Student: The target is an MmcQ/YjbR family DNA-binding protein from Lactobacillaceae: MIMNVPMNKLGLEGTQEVWIIDLKLNPELIGLLQQKRGYFPAYHMNKEHWSSVILNDETDFAELKNLIDDSYQITNS

The starting nanobody, numbered sequentially, is: QVQLQESGGGLVQPGGSLRLSCAASGRTFEVLAMGWFRQAPGKGREFVASILSYRDITDYTDSVKGRFTISRDNAKNTMYLQMNNLKPEDTATYYCARLDIDRRGGRKRLIDHWGQGTQVTVSS

Here is the predicted structure of the unmutated complex.
Amino acid sequence: MIMNVPMNKLGLEGTQEVWIIDLKLNPELIGLLQQKRGYFPAYHMNKEHWSSVILNDETDFAELKNLIDDSYQITNS
Amino acid sequence: QVQLQESGGGLVQPGGSLRLSCAASGRTFEVLAMGWFRQAPGKGREFVASILSYRDITDYTDSVKGRFTISRDNAKNTMYLQMNNLKPEDTATYYCARLDIDRRGGRKRLIDHWGQGTQVTVSS
């Protein structure tokens, strides 16, 4: 799901709105991704199974597409 | 520059249906995603539905699942929201939004666009 949220809803400073995509992912992968820039524990979703990914000029779209495929398989299995 | 124009809002009785359209005009960019958001009086703007260009993956907020359907027609550069079984709690101003990728000059830029909103009122 794609959302536009203030940065403080992601645990960041400020009220600037940013675009995110919430993805249901394997919990082990979520733990690894949270070490990377632009990946956060999900807002309003179960943080063990969901990650919020910031969509901006720095987004790695090849990586994002792979994560979307992983998430799609999880939510449709 | 891209302009989004919503249409199809109106007054409808509970249980009724409306179809919202979001027509895009202006410069053409690579579309990443499109979505519908709504804002009721005294409330913040909330997510309703989205569609990703990658695999046409759709998502919905829980309160509209099974009642609303998002779709797009790329030939007409238009996104739709089919709203069935409307309820008073669906009363809001509905906004469309689109995320584009501008790759001109070899540099990637994410650009967002918002429509002006269309009123949907569900009242008996």

All structures and shifts in binding here come from computation, not experiment.

What happens on changing the nanobody's aspartate 102 to glutamate?

Tutor: Asp102, in CDR3, has no lasting contact with the target, and predicted binding is essentially unchanged. Glutamate keeps the charge and finds no partner either. The starting design remains the current lead.

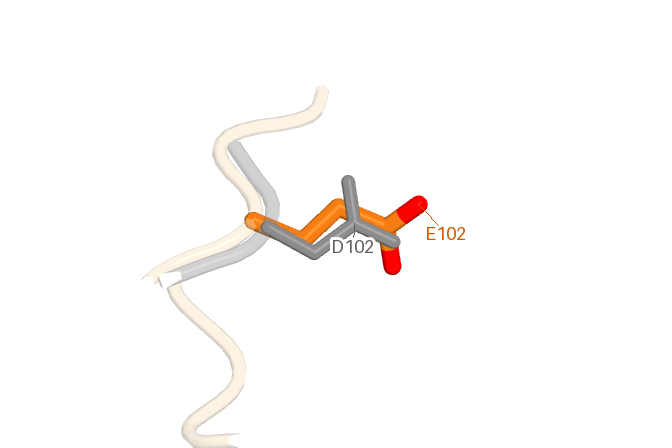
Aspartate 102 to glutamate, old side chain gray and new orange; target residues, blue in other close-ups, are too distant to draw. Each close-up shows one of several predicted models, with close polar atoms joined by dashes; the description keeps to bonds found in a majority of the models.

Student: What about tyrosine 54 to valine with leucine 99 to asparagine?

Tutor: Tyr54, in CDR2, lies against the target's Lys65, Ile68 and Asp69, hydrogen-bonding to the last. Leu99, in CDR3, rests on the target's Trp19. The pair is predicted to destabilize the complex greatly, and no reliable pose emerges. Valine cannot make that hydrogen bond and asparagine is polar, so either could be responsible.

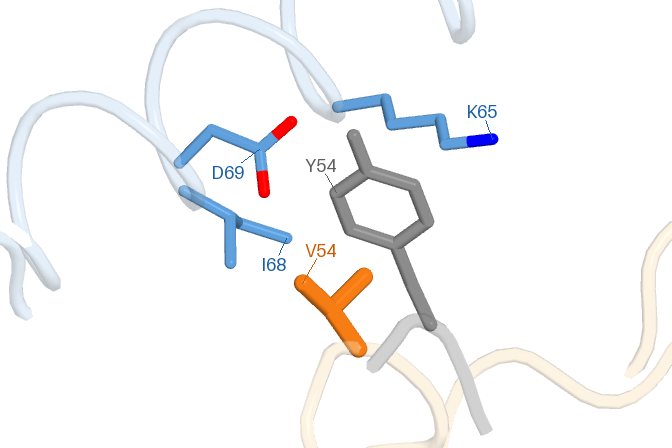
Tyrosine 54 to valine, with the target's Lys65, Ile68 and Asp69.

Student: And leucine 99 to glutamate, alone?

Tutor: This replaces the same leucine on the target's Trp19, and the calculation strongly disfavors it. The binder's placement becomes uncertain. Burying a charge against an aromatic ring probably costs too much.

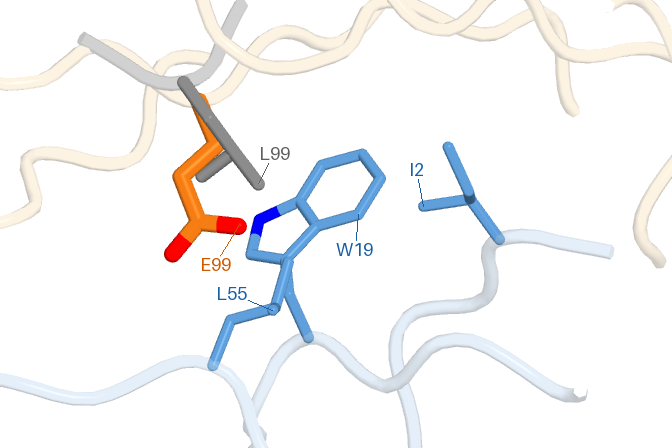
Leucine 99 to glutamate, with the target's Ile2, Trp19 and Leu55.

Student: How does arginine 103 to tyrosine fare?

Tutor: Arg103, in CDR3, only grazes the target's Phe61. Predicted binding stays about level. Tyrosine makes no persistent contact, suggesting this position contributes little.

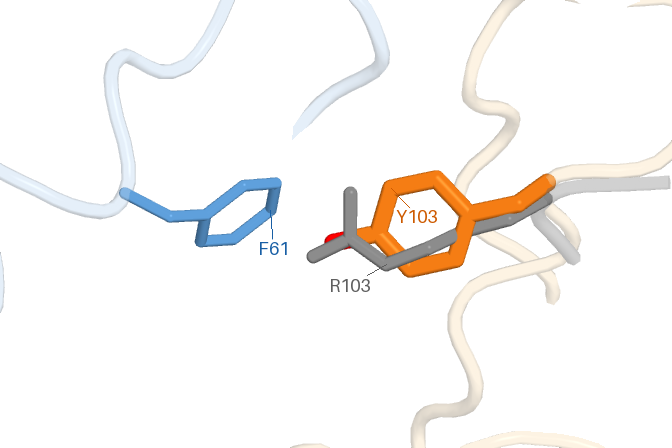
Arginine 103 to tyrosine, with the target's Phe61.

Student: What about lysine 108 to asparagine?

Tutor: Lys108, in CDR3, hydrogen-bonds to the target's backbone at Asp57 and Thr59 and leans on its Phe61. The calculation is indifferent to the change. Asparagine keeps the Phe61 contact without the hydrogen bonds, so those bonds seem dispensable.

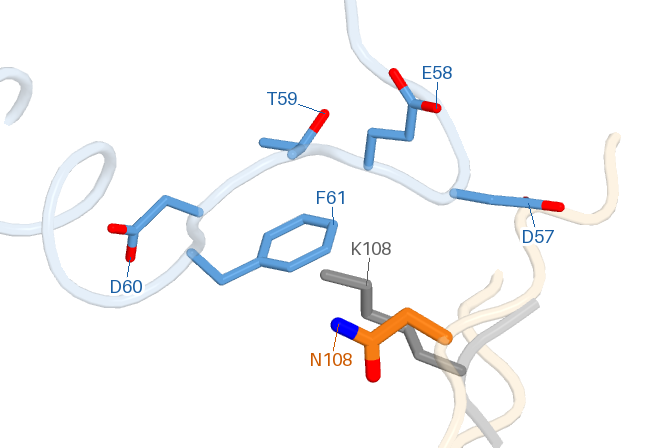
Lysine 108 to asparagine, with the target's Asp57 through Phe61.

Student: Suppose we change leucine 99 to alanine?

Tutor: Again the side chain against the target's Trp19 is replaced. Predicted binding is reduced, though less than with glutamate, and the pose is unreliable. Alanine is nonpolar but presumably too short to fill the space.

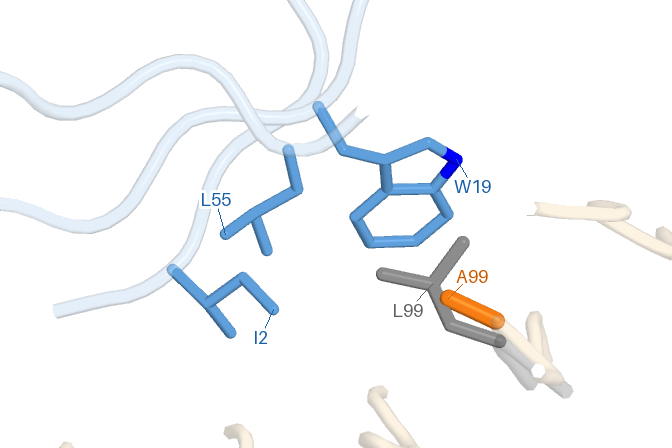
Leucine 99 to alanine, with the target's Ile2, Trp19 and Leu55.

Student: What does leucine 52 to glutamate do?

Tutor: Leu52, in CDR2, nestles against the target's Ile2 and Ile21. The change is predicted to destabilize the complex severely. No dependable arrangement is found, probably because isoleucines cannot compensate a carboxylate for the water it loses.

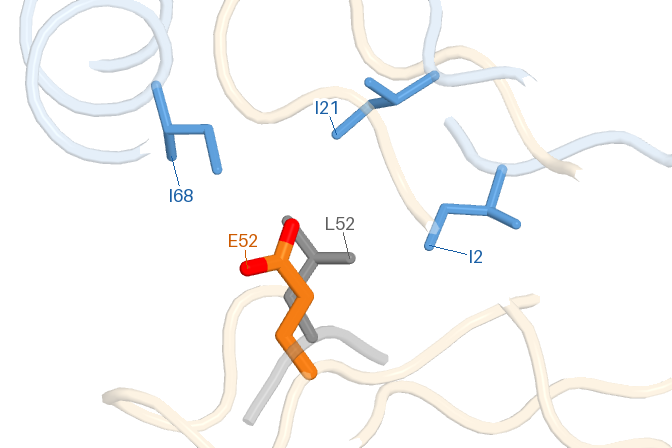
Leucine 52 to glutamate, overlaid on the earlier pose, with the target's Ile2, Ile21 and Ile68.

Student: And leucine 32 to arginine?

Tutor: Leu32, in CDR1, contacts the target's Phe61. Predicted binding is sharply reduced, with no trustworthy pose. A long, charged side chain likely fits poorly on this hydrophobic patch.

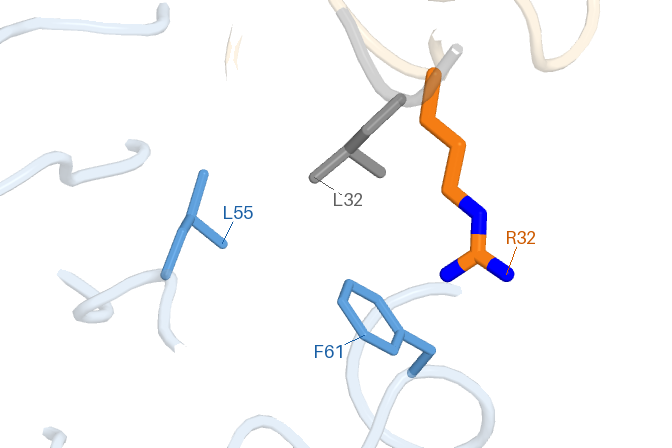
Leucine 32 to arginine, overlaid on the earlier pose, with the target's Leu55 and Phe61.

Student: What about leucine 52 to histidine with arginine 55 to glutamate?

Tutor: Leu52 touches the target's Ile2 and Ile21, while Arg55, also in CDR2, forms a salt bridge with its Asp69. The combination is heavily disfavored by the calculation, and the docking is uncertain. Histidine brings polarity to a greasy spot and glutamate could repel Asp69, but their effects cannot be separated.

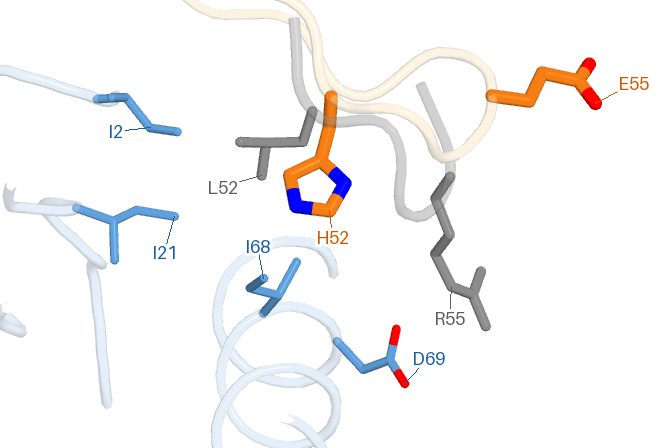
Leucine 52 to histidine and arginine 55 to glutamate, overlaid on the earlier pose, with the target's Ile2, Ile21, Ile68 and Asp69.

Student: How about tyrosine 54 to arginine with lysine 108 to proline?

Tutor: Tyr54 sits on the target's Lys65, Ile68 and Asp69; Lys108 reaches its Phe61 and nearby backbone. Predicted binding is improved, making this variant the current lead. Arg54 still lies along Lys65 and Ile68 but now makes a salt bridge with Asp69, and Pro108 retains the Phe61 contact. The binder's Glu30 also pairs with the target's Lys65. Better charge pairing may explain the gain, though this variant cannot apportion credit.

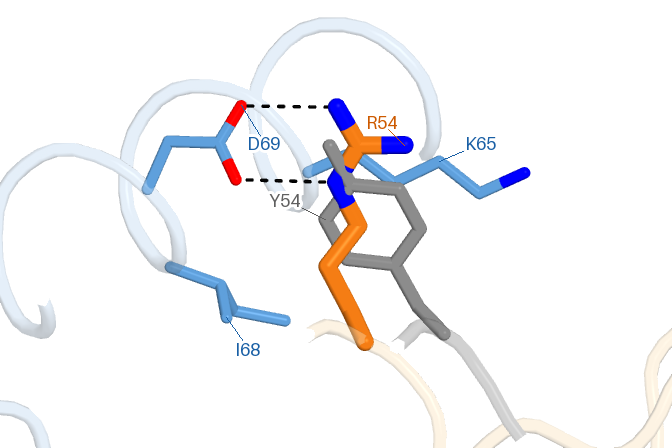
Tyrosine 54 to arginine, with the target's Lys65, Ile68 and Asp69.

Student: From there, what about leucine 32 to isoleucine with glycine 35 to proline?

Tutor: Leu32 now meets the target's Leu55 and Leu64, and Gly35, in CDR1, just brushes its Ile2. The calculation disfavors the pair. Ile32 shifts to Phe61 and Pro35 touches Ile2 and Trp19, while the binder's Phe37 and Ser50 stop packing against Ile2. Proline might strain its strand, or isoleucine might fit less well.

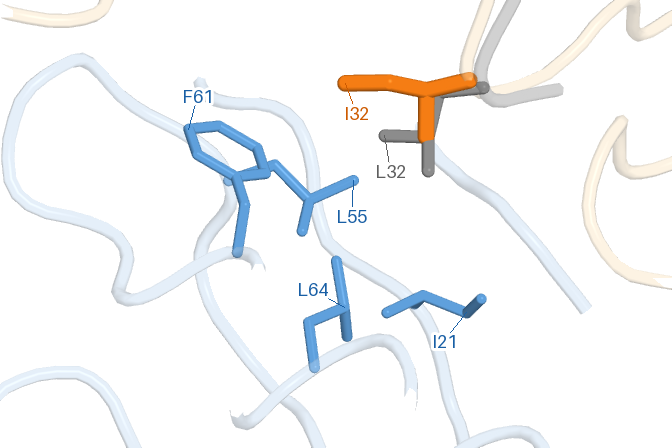
Leucine 32 to isoleucine, with the target's Ile21, Leu55, Phe61 and Leu64.

Student: And leucine 110 to valine?

Tutor: Leu110, in CDR3, lies against the target's Trp19 and Leu55. The change is predicted to stabilize the complex, and it joins the current lead. Valine contacts the target's Phe61 instead, the binder's Leu32 reaches Ile21, and Arg54 hydrogen-bonds to the backbone of Lys65. The smaller side chain may let the loops settle more snugly.

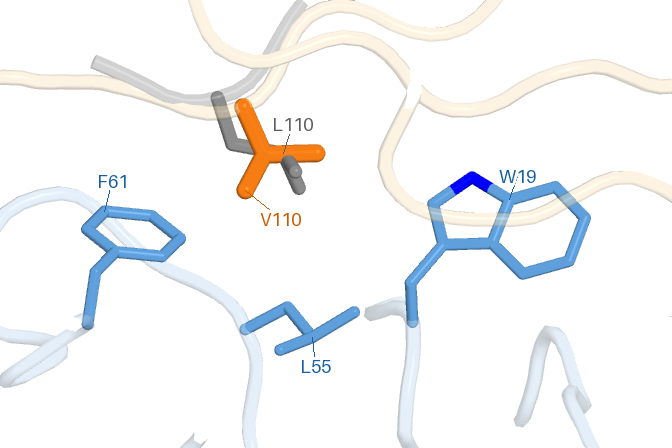
Leucine 110 to valine, with the target's Trp19, Leu55 and Phe61.

Student: What comes of arginine 107 to leucine?

Tutor: Arg107, in CDR3, skims the target's Asp57 and Glu58. Predicted binding hardly moves, so the current lead stands. Leucine holds no contact, which suggests the arginine gains little from those acids.

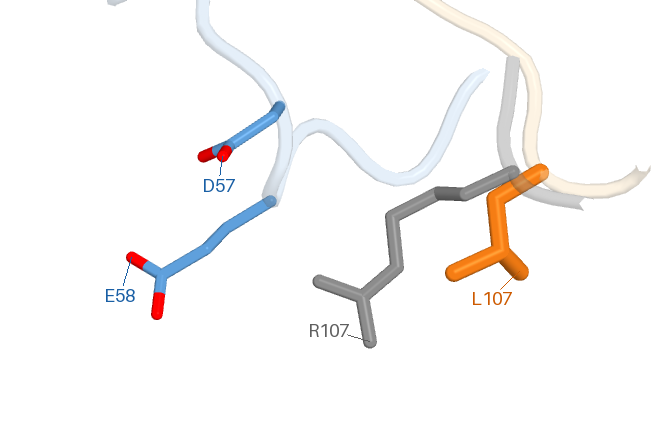
Arginine 107 to leucine, with the target's Asp57 and Glu58.

Student: What if we change arginine 54 back to tyrosine?

Tutor: Arg54 has its salt bridge to the target's Asp69, its backbone hydrogen bond to Lys65, and packing against Lys65 and Ile68. Reversion greatly reduces predicted binding. Tyrosine still packs there and hydrogen-bonds to Asp69, but the salt bridge and backbone bond disappear. This isolates position 54: arginine matters in the current lead, probably through its charge.

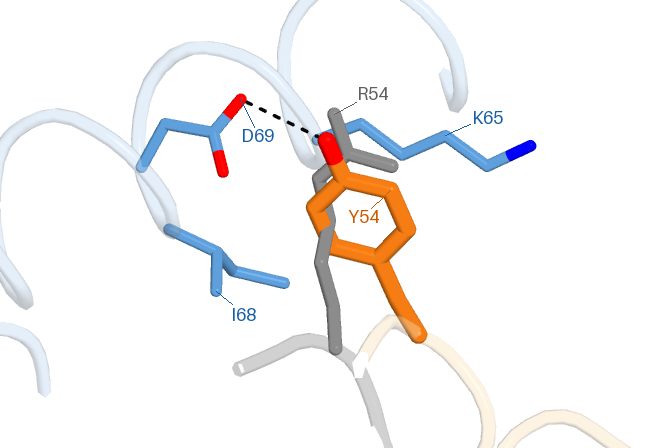
Arginine 54 to tyrosine, with the target's Lys65, Ile68 and Asp69.

Student: And serine 50 to tyrosine?

Tutor: Ser50, in CDR2, hydrogen-bonds to the backbone of the target's Ile2. The calculation strongly disfavors this variant and yields no credible pose. A large ring probably has no room so close to the target's main chain.

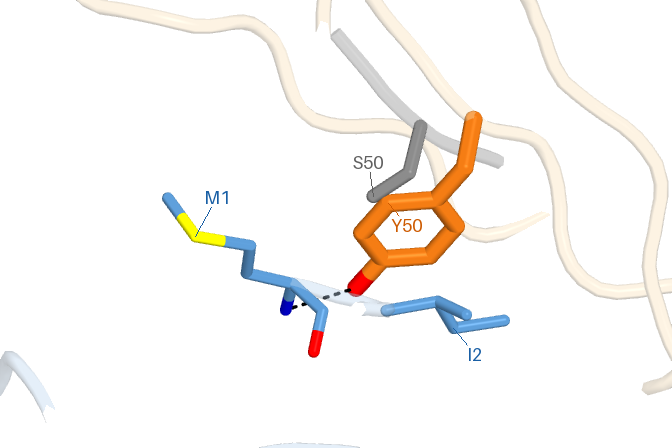
Serine 50 to tyrosine, with the target's Met1 and Ile2.

Student: What about isoleucine 57 to tyrosine?

Tutor: Ile57, in CDR2, touches the target's Ile68 and Tyr72. Predicted binding is improved, and this becomes the current lead. Tyr57 spreads over the target's Ser71, Tyr72 and Thr75, hydrogen-bonding to Thr75 and to both side chain and backbone of Ser71. A ring tipped with a hydroxyl seems to suit this partly polar helix surface, even though Arg54 loses touch with Lys65.

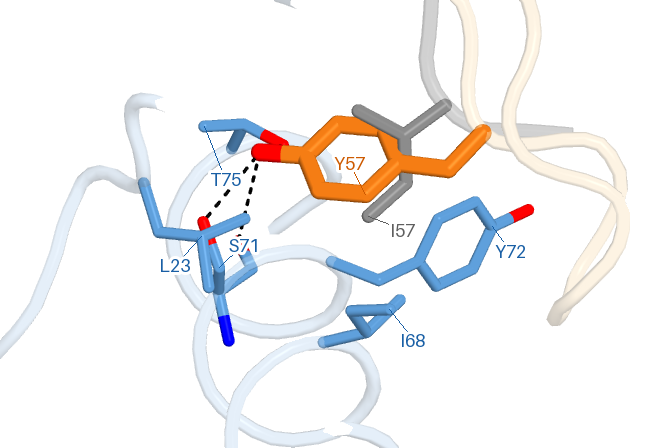
Isoleucine 57 to tyrosine, with the target's Leu23, Ile68, Ser71, Tyr72 and Thr75.

Student: How does arginine 55 to tyrosine with leucine 99 to phenylalanine fare?

Tutor: Arg55 pairs with the target's Asp69 and rests on its Tyr72; Leu99 contacts its Ile2 and Trp19. Together the changes are predicted to destabilize the complex markedly. Both rings keep those neighbors, but the salt bridge at 55 becomes a hydrogen bond, and Trp19 loses its hydrogen bond to the binder's Asp112 and its packing with Ala97. Lost charge, crowding by phenylalanine, or both could be the cause.

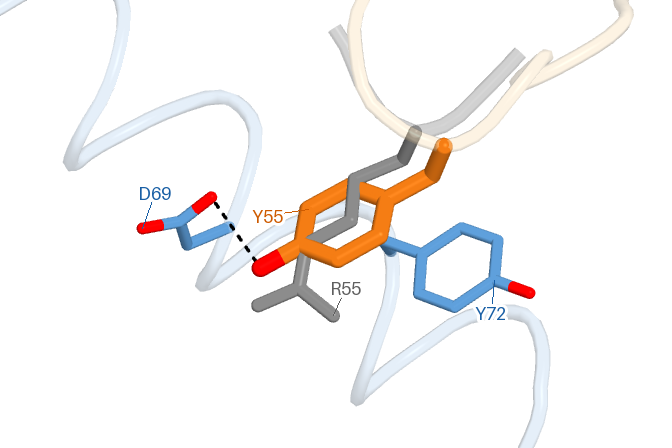
Arginine 55 to tyrosine, with the target's Asp69 and Tyr72.

Student: What about arginine 103 to tyrosine with arginine 109 to tryptophan?

Tutor: Arg103 now sits near the target's like-charged Lys65, and Arg109, also in CDR3, has no regular partner. Predicted binding is much reduced, and the pose is in doubt. The old contacts do not explain this. Tyr103 was tolerated in the starting design, which casts suspicion on tryptophan without isolating it.

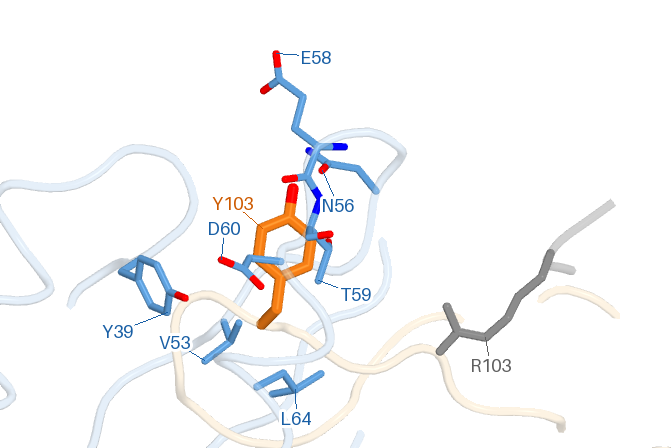
Arginine 103 to tyrosine, overlaid on the earlier pose, with target residues including Asn56, Glu58, Asp60 and Leu64.

Student: And leucine 32 to tyrosine with leucine 99 to methionine?

Tutor: Leu32 rests on the target's Leu55, and Leu99 on its Ile2 and Trp19. The calculation disfavors the pair by a wide margin and cannot place the binder reliably. Tyrosine may be too bulky, or flexible methionine a poorer fit than leucine.

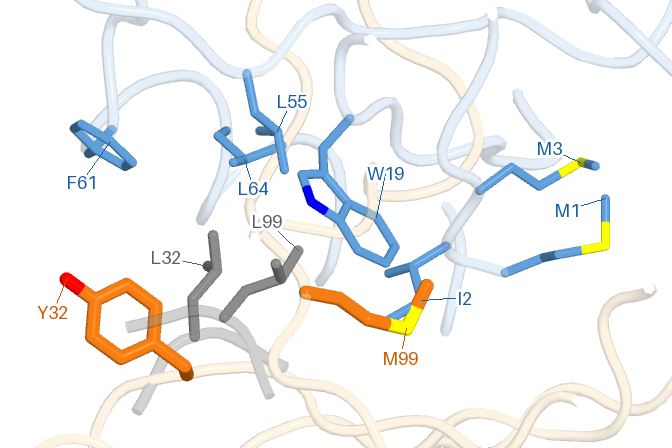
Leucine 32 to tyrosine and leucine 99 to methionine, overlaid on the earlier pose, with target residues including Ile2, Trp19, Leu55 and Phe61.

Student: Which design is best overall?

Tutor: The one carrying Arg54, Tyr57, Pro108 and Val110. Its predicted binding is greatly improved over the start, and its interface is modelled with confidence: QVQLQESGGGLVQPGGSLRLSCAASGRTFEVLAMGWFRQAPGKGREFVASILSRRDYTDYTDSVKGRFTISRDNAKNTMYLQMNNLKPEDTATYYCARLDIDRRGGRPRVIDHWGQGTQVTVSS

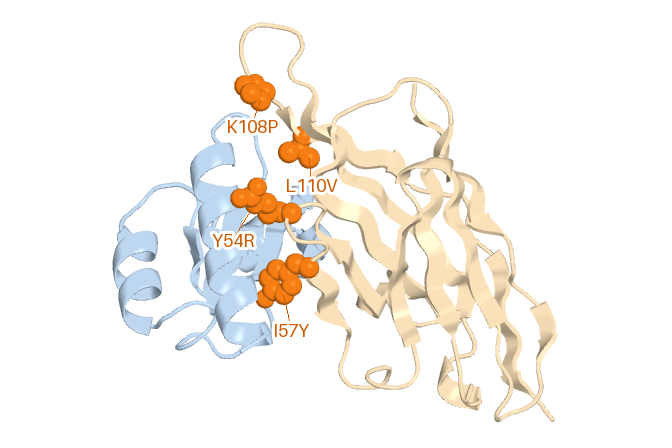
The final complex, target pale blue and binder pale orange, with side chains that differ from the start as orange spheres.

Student: What does this target want from a binder?

Tutor: The predictions favor closely fitted nonpolar side chains on the target's Ile2, Trp19, Ile21, Leu55, Phe61 and Ile68. The binder supplies leucines at 32, 52 and 99, along with Ile101, Val110 and the framework's Phe37 and Trp114. Along the target's helix, they favor arginine at 54, joining Arg55 opposite Asp69, and tyrosine at 57, reaching Ser71, Tyr72 and Thr75. Binder positions 102, 103, 107 and 108 tolerate the single changes tried, although a double change at 103 and 109 fares badly.

The predictions argue against charge at 32, 52 or 99, shrinking Leu99, putting a bulky ring in place of Ser50, and giving up Arg54's salt bridge to the target's Asp69.